Biochemist: The target is the molybdopterin synthase sulfur carrier subunit from leotiomyceta.

Target sequence: MSSSKVPTGHFKILYFASASSYTLKDSEVLPAPLPIAKLFDTLDERYRGMKGKVLESCLVTVNLEYVDVPEVAHVETASDYIICEGDEVAIIPPVSSG

Starting binder: NPAERALREFARRIDAMVDGHAATIRDLKSRASRAELDSVFGIFTGDYKMLAEAIPDDSRESRRHKREAAKGMLRFAKRFNPIVR

Predicted starting complex, target first:
């Protein structure tokens, strides 16, 4: 249930738990389209170290659907998913103890 | 309509689960470390994923139930941040 406006050409991303602590944000907007395979690298460019510190093994949803984010850029099946304008992405860090 | 009733019942179960999870975080926040709260967050969000995974992906009705579980997970997650900040 989206309540804030997302600028044309952008998608919304939501940060929870340790992801929120790392970014110091609950949400922001990012340019769309963005292939899912580039999501974690894009975040790591913006927040140095985030990929290794927070994003490892995160659950990711797009519009309430769980999506697989490849750890390696050339995973074909996952690399076809495109985050589009107006989409809502959520970063859900897992339990790290397992 | 039995399908609509079943979905509403499932949604009520999810809502109760969200309320219970949020209440647990509120109860723990003053006496648990942030690392402990983040661990509980992962356990609780995992409960919704496990619930959704138990539902076969073989019909529109099953997919609607899976979506309800994901909505609940996101509602819980949205409550977590302000509680622990």
């Amino acid at each position: 249930m989206s309540s804030s406006k997302v600028p044309t050409g952008h998608f919304k991303i939501l940060y929870f738990a340790s992801a929120s602590s790392y970014t110091l944000k609950d949400s922001e907007v990012l340019p769309a389209p963005l292939p899912i395979a580039k999501l974690f690298d894009t975040l790591d460019e913006r927040y140095r170290g985030m990929k290794g510190k927070v994003l490892e093994s995160c659950l990711v949803t797009v519009n309430l659907e769980y999506v697989d984010v490849p750890e390696v850029a050339h995973v074909e099946t996952a690399s076809d998913y495109i985050i589009c304008e107006g989409d809502e992405v959520a970063i859900i860090p897992p339990v790290s103890s397992g | 309509n039995p399908a609509e009733r079943a979905l509403r019942e499932f949604a009520r179960r999810i809502d109760a689960m969200v309320d219970g999870h949020a209440a647990t975080i509120r109860d723990l926040k003053s006496r648990a470390s942030r690392a402990e709260l983040d661990s509980v967050f992962g356990i609780f969000t995992g409960d919704y994923k496990m619930l959704a995974e138990a539902i076969p992906d073989d019909s529109r009705e099953s997919r609607r139930h899976k979506r309800e579980a994901a909505k609940g997970m996101l509602r819980f997650a949205k409550r977590f941040n302000p509680i622990v900040r």

Structural biologist: However plausible they seem, the structures and binding effects here are all predicted, not measured.

Biochemist: The first step combines G42Y, R67Q and M73V. Binder Gly42 grazes target Pro93, Pro94 and Val95, while binder Arg67 hydrogen-bonds to the target's Asn63 backbone and forms a salt bridge with its Glu65. Binder Met73 rests on target Tyr66 and Ile92. What happens?

Structural biologist: The combination is expected to reduce affinity sharply, so the starting binder remains the working design. No reliable binding arrangement emerges. Crowding by tyrosine or loss of the charge pair could be responsible, but the replacements cannot be judged separately.

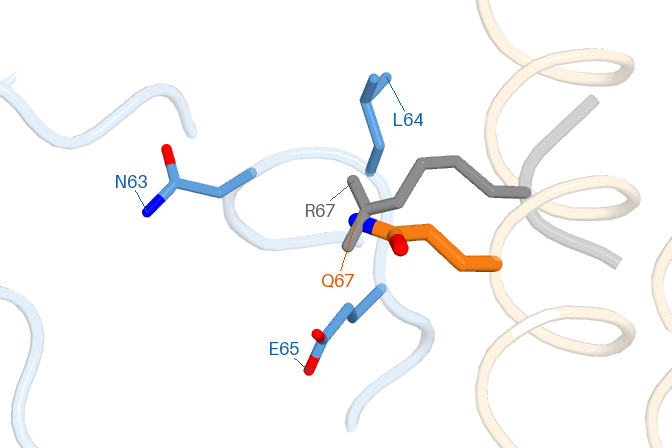
R67Q near target Asn63, Leu64 and Glu65, with the old side chain gray, the new one orange and target residues blue. The close-ups each come from a single predicted structure, whose polar contacts are dashed; the discussion ignores those that don't recur across predictions.

Biochemist: What about N81K? Binder Asn81 lies against target Phe16 and hydrogen-bonds to target Asp26 and the backbone of Tyr15 and Ala17.

Structural biologist: A large reduction in affinity is expected, and Asn81 stays. The variant cannot be placed with confidence. Asparagine's short amide both donates and accepts hydrogen bonds, a pattern that the longer, donor-only lysine probably cannot reproduce.

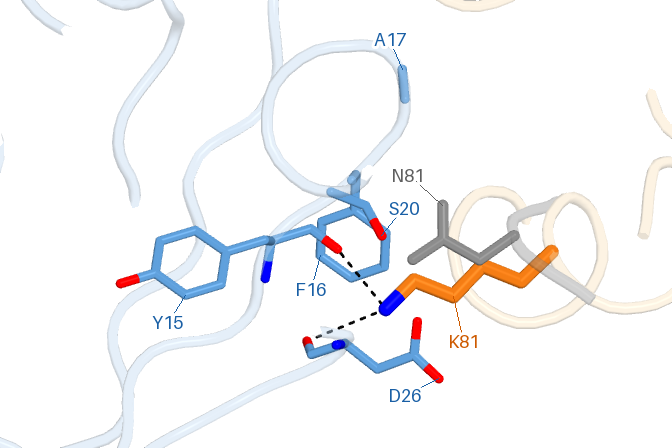
N81K with target Tyr15, Phe16, Ala17 and Asp26.

Biochemist: Binder Arg85, in the terminal loop, has a hydrogen bond to target Ser20 and a salt bridge to target Asp26. How does R85Y fare?

Structural biologist: It is expected to reduce affinity, so arginine is kept. Tyrosine touches target Ala17 and hydrogen-bonds to its backbone and to target Ser21. However, the salt bridge goes, as do the bonds from binder Arg34 to target Ala17 and from binder Asn81 to target Tyr15 and Asp26. The new contacts apparently fail to repay that disruption.

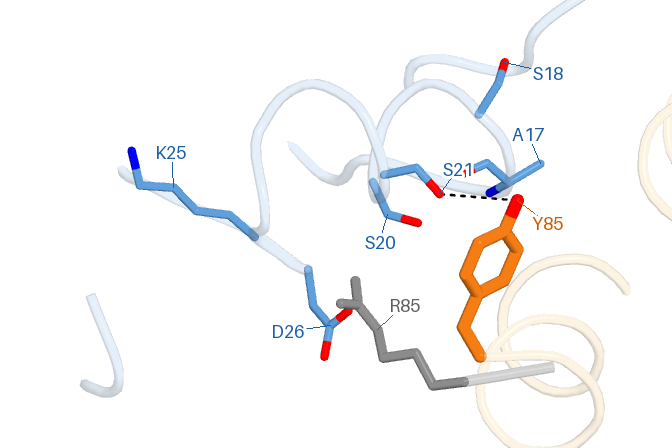
R85Y with target Ala17, Ser20, Ser21 and Asp26.

Biochemist: And K78H, in helix 3, where binder Lys78 leans on target Phe16?

Structural biologist: This replacement is expected to enhance affinity, and it joins the working design. Histidine touches both Phe16 and Leu14 of the target. Its flat ring may cover that nonpolar patch better, although binder Arg67 loses its salt bridge to target Glu65.

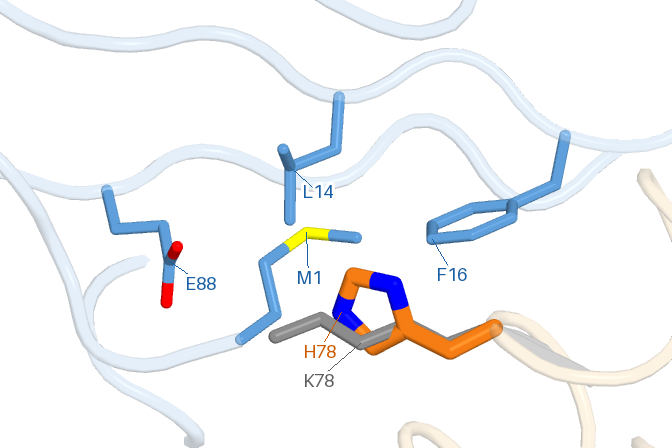
K78H beside target Leu14 and Phe16.

Biochemist: The next step is A70R, H78K and F80Y. Binder Ala70 meets target Leu64, binder His78 meets target Leu14 and Phe16, and binder Phe80 meets target Ala17.

Structural biologist: Together they are expected to reduce affinity greatly, and none is retained. There is no trustworthy model of the complex. A long, charged arginine may fit poorly against target Leu64, though the other replacements could contribute.

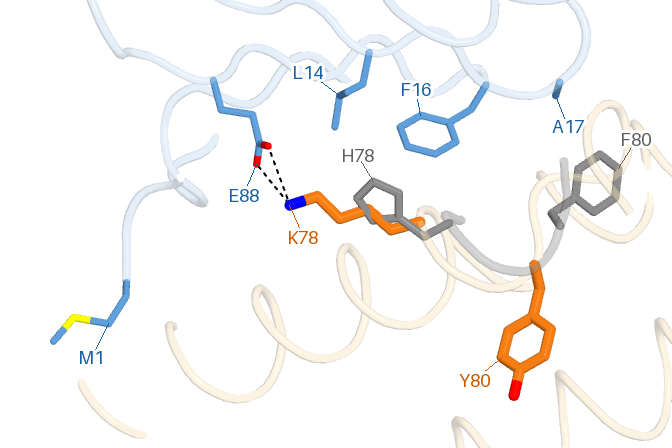
H78K and F80Y near target Leu14, Phe16 and Ala17.

Biochemist: In helix 2, binder Phe41 nestles among target Phe16, Ala17 and Ile92. What does F41V do?

Structural biologist: Expected affinity drops steeply, so Phe41 remains. The variant has no dependable bound position. Valine is also hydrophobic, but probably too short to span the surface that the ring covers.

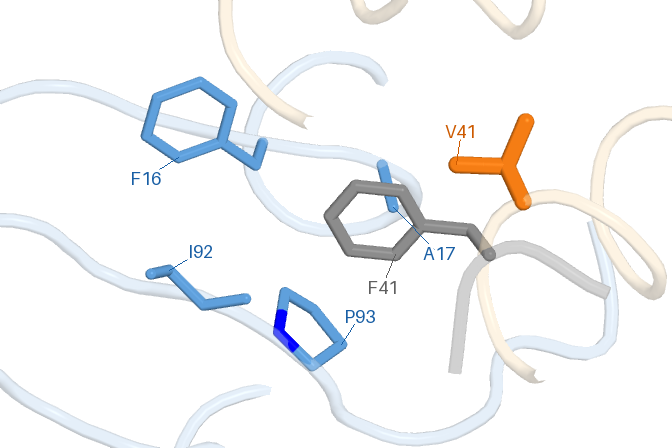
F41V with target Phe16, Ala17, Ile92 and Pro93.

Biochemist: How about L74F? Binder Leu74, in helix 3, contacts target Phe16 and Leu64.

Structural biologist: That is expected to reduce affinity markedly, and leucine stays. Phenylalanine keeps target Leu64 but trades Phe16 for Ala90. Binder Asp38 gains contact with target Ala17, yet binder Lys71 and His78 lose target Leu64 and Leu14, respectively. The bulkier ring seems to unsettle the neighboring packing.

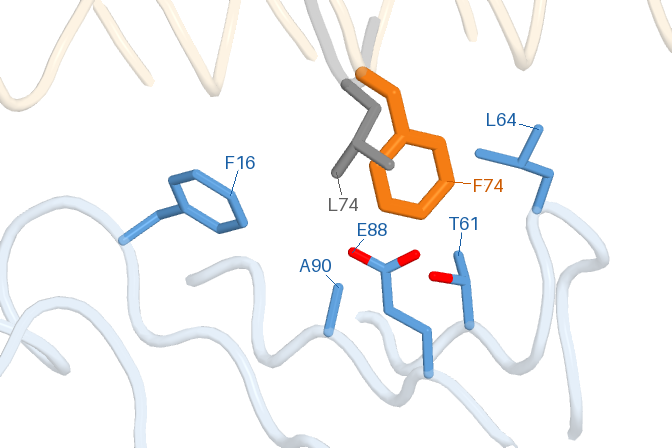
L74F among target Phe16, Leu64 and Ala90.

Biochemist: Next come A70V, M73V and P82E, all in helix 3. Binder Ala70 touches target Leu64, binder Met73 touches target Tyr66 and Ile92, and binder Pro82 has no consistent target partner.

Structural biologist: Enhanced affinity is expected, and all three enter the working design. Binder Val70 reaches target Thr61, Leu64 and Tyr66, binder Val73 keeps only target Ile92, and binder Glu82 makes no lasting contact. Meanwhile, binder Leu74 loses target Leu64, and binder His78 loses target Leu14. Fuller packing at position 70 is a plausible explanation, but no variant isolates it.

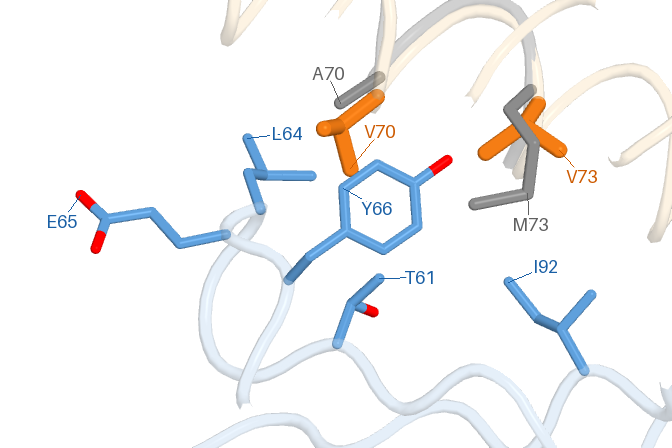
A70V and M73V with target Thr61, Leu64, Tyr66 and Ile92.

Biochemist: What of D38N, T45F and F80L? In the working design, Asp38, Thr45 and Phe80 sit against target Ser18, Ile92 and Ala17, respectively.

Structural biologist: This step is expected to reduce affinity severely and is set aside. How the variant would dock is uncertain. Phenylalanine might be too large for threonine's place beside target Ile92, but any of the three could matter.

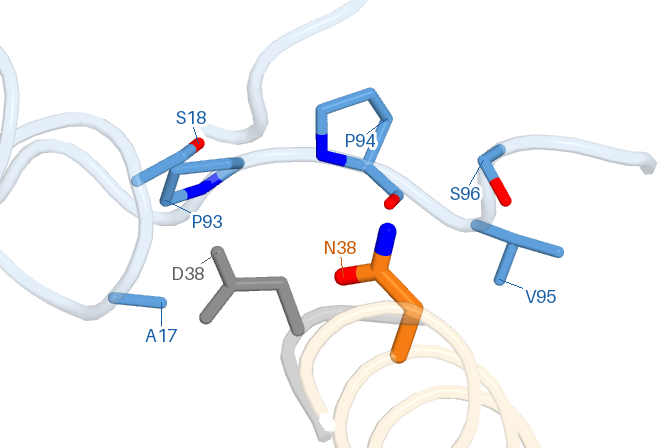
D38N, overlaid on the earlier design's pose, near target Ala17, Ser18 and Pro93.

Biochemist: Binder Ile43, in helix 2, only brushes target Val95. Does I43R matter?

Structural biologist: Affinity is expected to stay about the same, so Ile43 is kept. Arginine brushes the same residue, and binder Asp38 loses contact with target Ser18. Position 43 is probably peripheral enough to accept either chemistry.

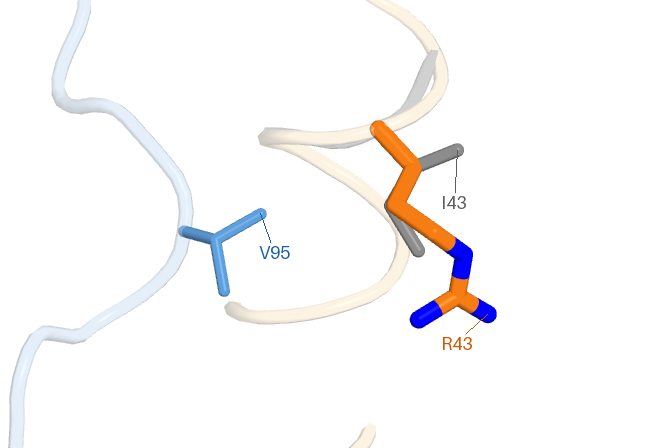
I43R beside target Val95.

Biochemist: And S39N, where binder Ser39 lightly touches target Ser96?

Structural biologist: No appreciable change in affinity is expected, and serine remains. Asparagine adds a hydrogen bond to the target's Ser96 backbone, but at an exposed edge that may merely replace a bond to water.

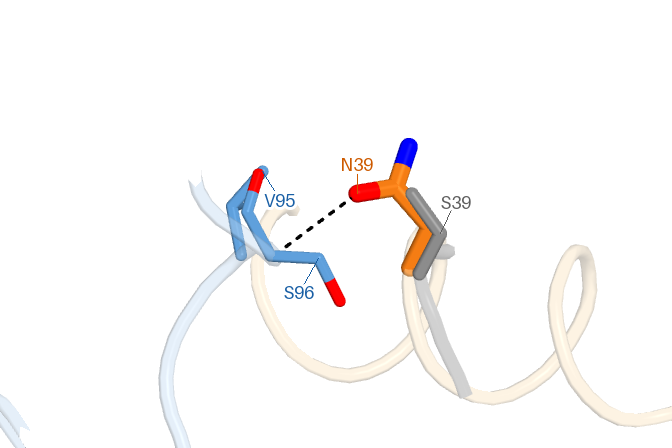
S39N with target Val95 and Ser96.

Biochemist: Further along helix 2, binder Gly46 skims target Val95. What follows from G46Y?

Structural biologist: Predicted affinity holds roughly level, and the working design keeps glycine. Tyrosine finds no stable target contact, so its bulk presumably lies outside the interface.

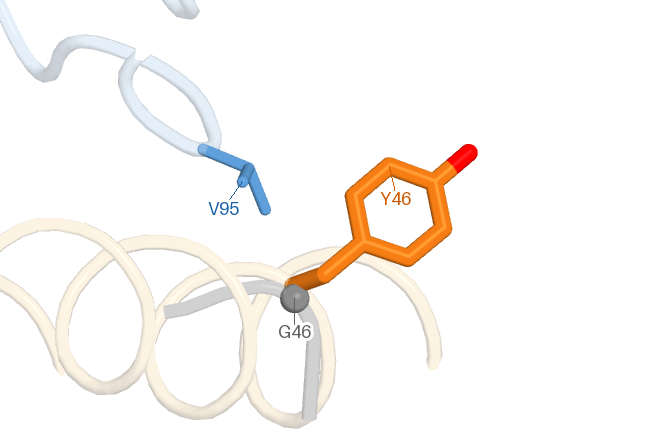
G46Y near target Val95.

Biochemist: E9A lies in helix 1, where binder Glu9 has no persistent contact with the target. What is its effect?

Structural biologist: It is expected to leave affinity essentially unchanged and is not adopted. Alanine does not engage the target either. Binder Ile43 settles against target Val95, without evident benefit.

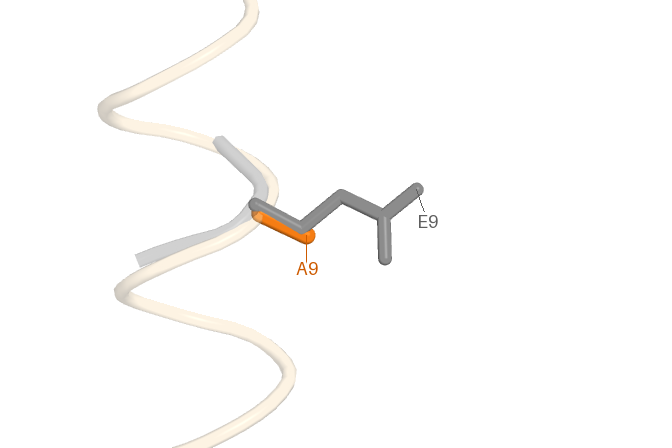
E9A, with no target residue close enough to draw.

Biochemist: Consider K49L, V73L and F80K. Binder Lys49 lies along target Leu59 and Tyr66, binder Val73 against target Ile92, and binder Phe80 against target Ala17.

Structural biologist: These are expected to reduce affinity substantially, so the working design stands. No convincing complex is predicted. Lysine's reach may be missed at 49, or its charge may be unwelcome at 80, but this step cannot distinguish the causes.

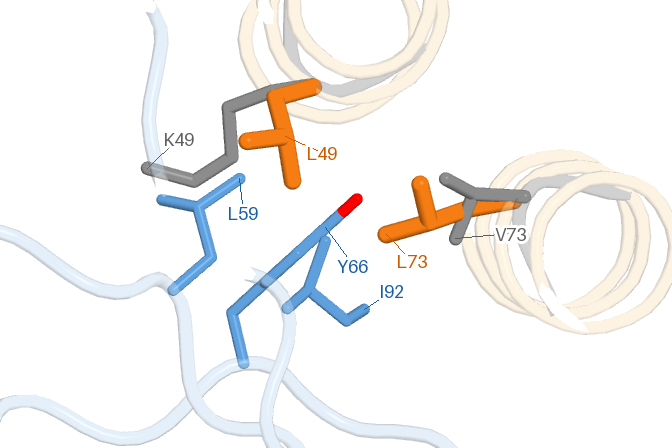
K49L and V73L, overlaid on the earlier design's pose, with target Leu59, Tyr66 and Ile92.

Biochemist: What about S39E, D47Q and R67F? Binder Ser39 grazes target Ser96, and binder Asp47 has no regular target partner. Binder Arg67 now rests on target Leu64 and again pairs with target Glu65.

Structural biologist: Reduced affinity is expected, and none carries forward. Binder Glu39 grazes target Val95, binder Gln47 stays unengaged, and binder Phe67 keeps target Leu64 without the salt bridge. Binder Leu74 regains target Leu64, while binder Val70 loses target Thr61. The missing charge pair may contribute, although K78H is favored despite losing it too.

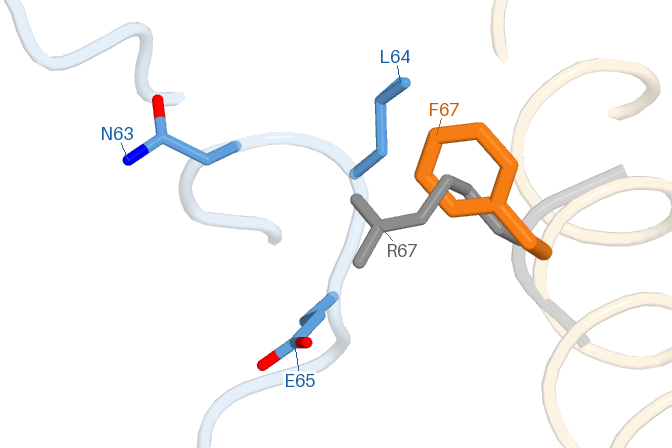
R67F with target Asn63, Leu64 and Glu65.

Biochemist: And H78K alone? Binder His78 currently touches just target Phe16.

Structural biologist: Expected affinity is much the same, so histidine stays. Lysine also touches Phe16, while binder Arg34 loses its bond to the target's Ala17 backbone and binder Asp38 loses target Ser18. Histidine's earlier advantage may depend on reaching target Leu14, which it no longer does.

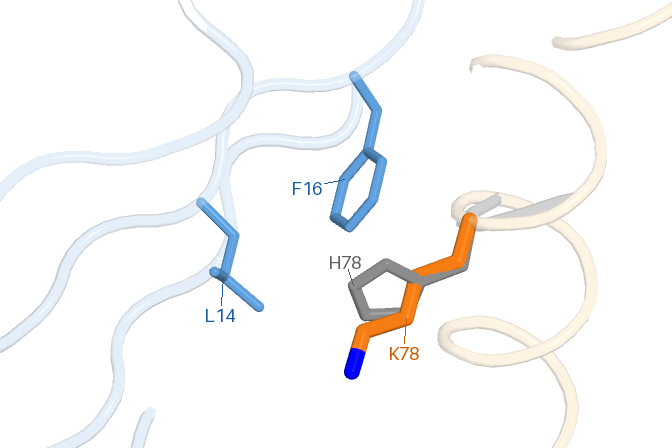
H78K beside target Leu14 and Phe16.

Biochemist: Which design comes out best overall?

Structural biologist: The working design carrying A70V, M73V, K78H and P82E. Its interface is confidently predicted, and together these replacements are expected to enhance affinity greatly over the start.

Final binder: NPAERALREFARRIDAMVDGHAATIRDLKSRASRAELDSVFGIFTGDYKMLAEAIPDDSRESRRHKREAVKGVLRFAHRFNEIVR

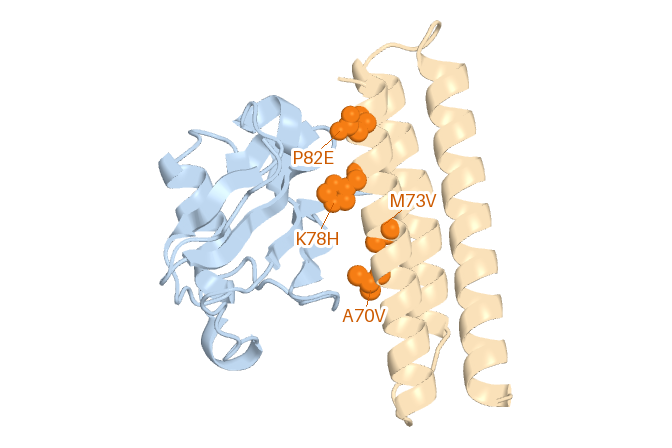
The whole final complex, with the target pale blue, the binder pale orange and side chains that differ from the start as orange spheres.

Biochemist: What does this target want from a binder?

Structural biologist: The predictions favor a closely fitted, largely nonpolar face on helices 2 and 3. That means an aromatic ring at binder position 41 over target Phe16, Ala17 and Ile92, and leucine rather than phenylalanine at 74. Compact valines at 70 and 73, favored as a set with Glu82, cover target Thr61, Leu64, Tyr66 and Ile92. Binder Thr45, Lys49 and Phe80 extend the packing, though none is tested alone, and 78 accepts histidine or lysine in the final setting.

Around that face, they favor specific polar partners: binder Asn81's amide for the target's Tyr15 and Ala17 backbone, binder Arg85 for target Asp26 and, less certainly, binder Arg67 for target Glu65. They argue against shrinking 41, enlarging 74, or putting lysine at 81 or tyrosine at 85. The single replacements at binder positions 9, 39, 43 and 46 offer little predicted gain, even when a hydrogen bond appears.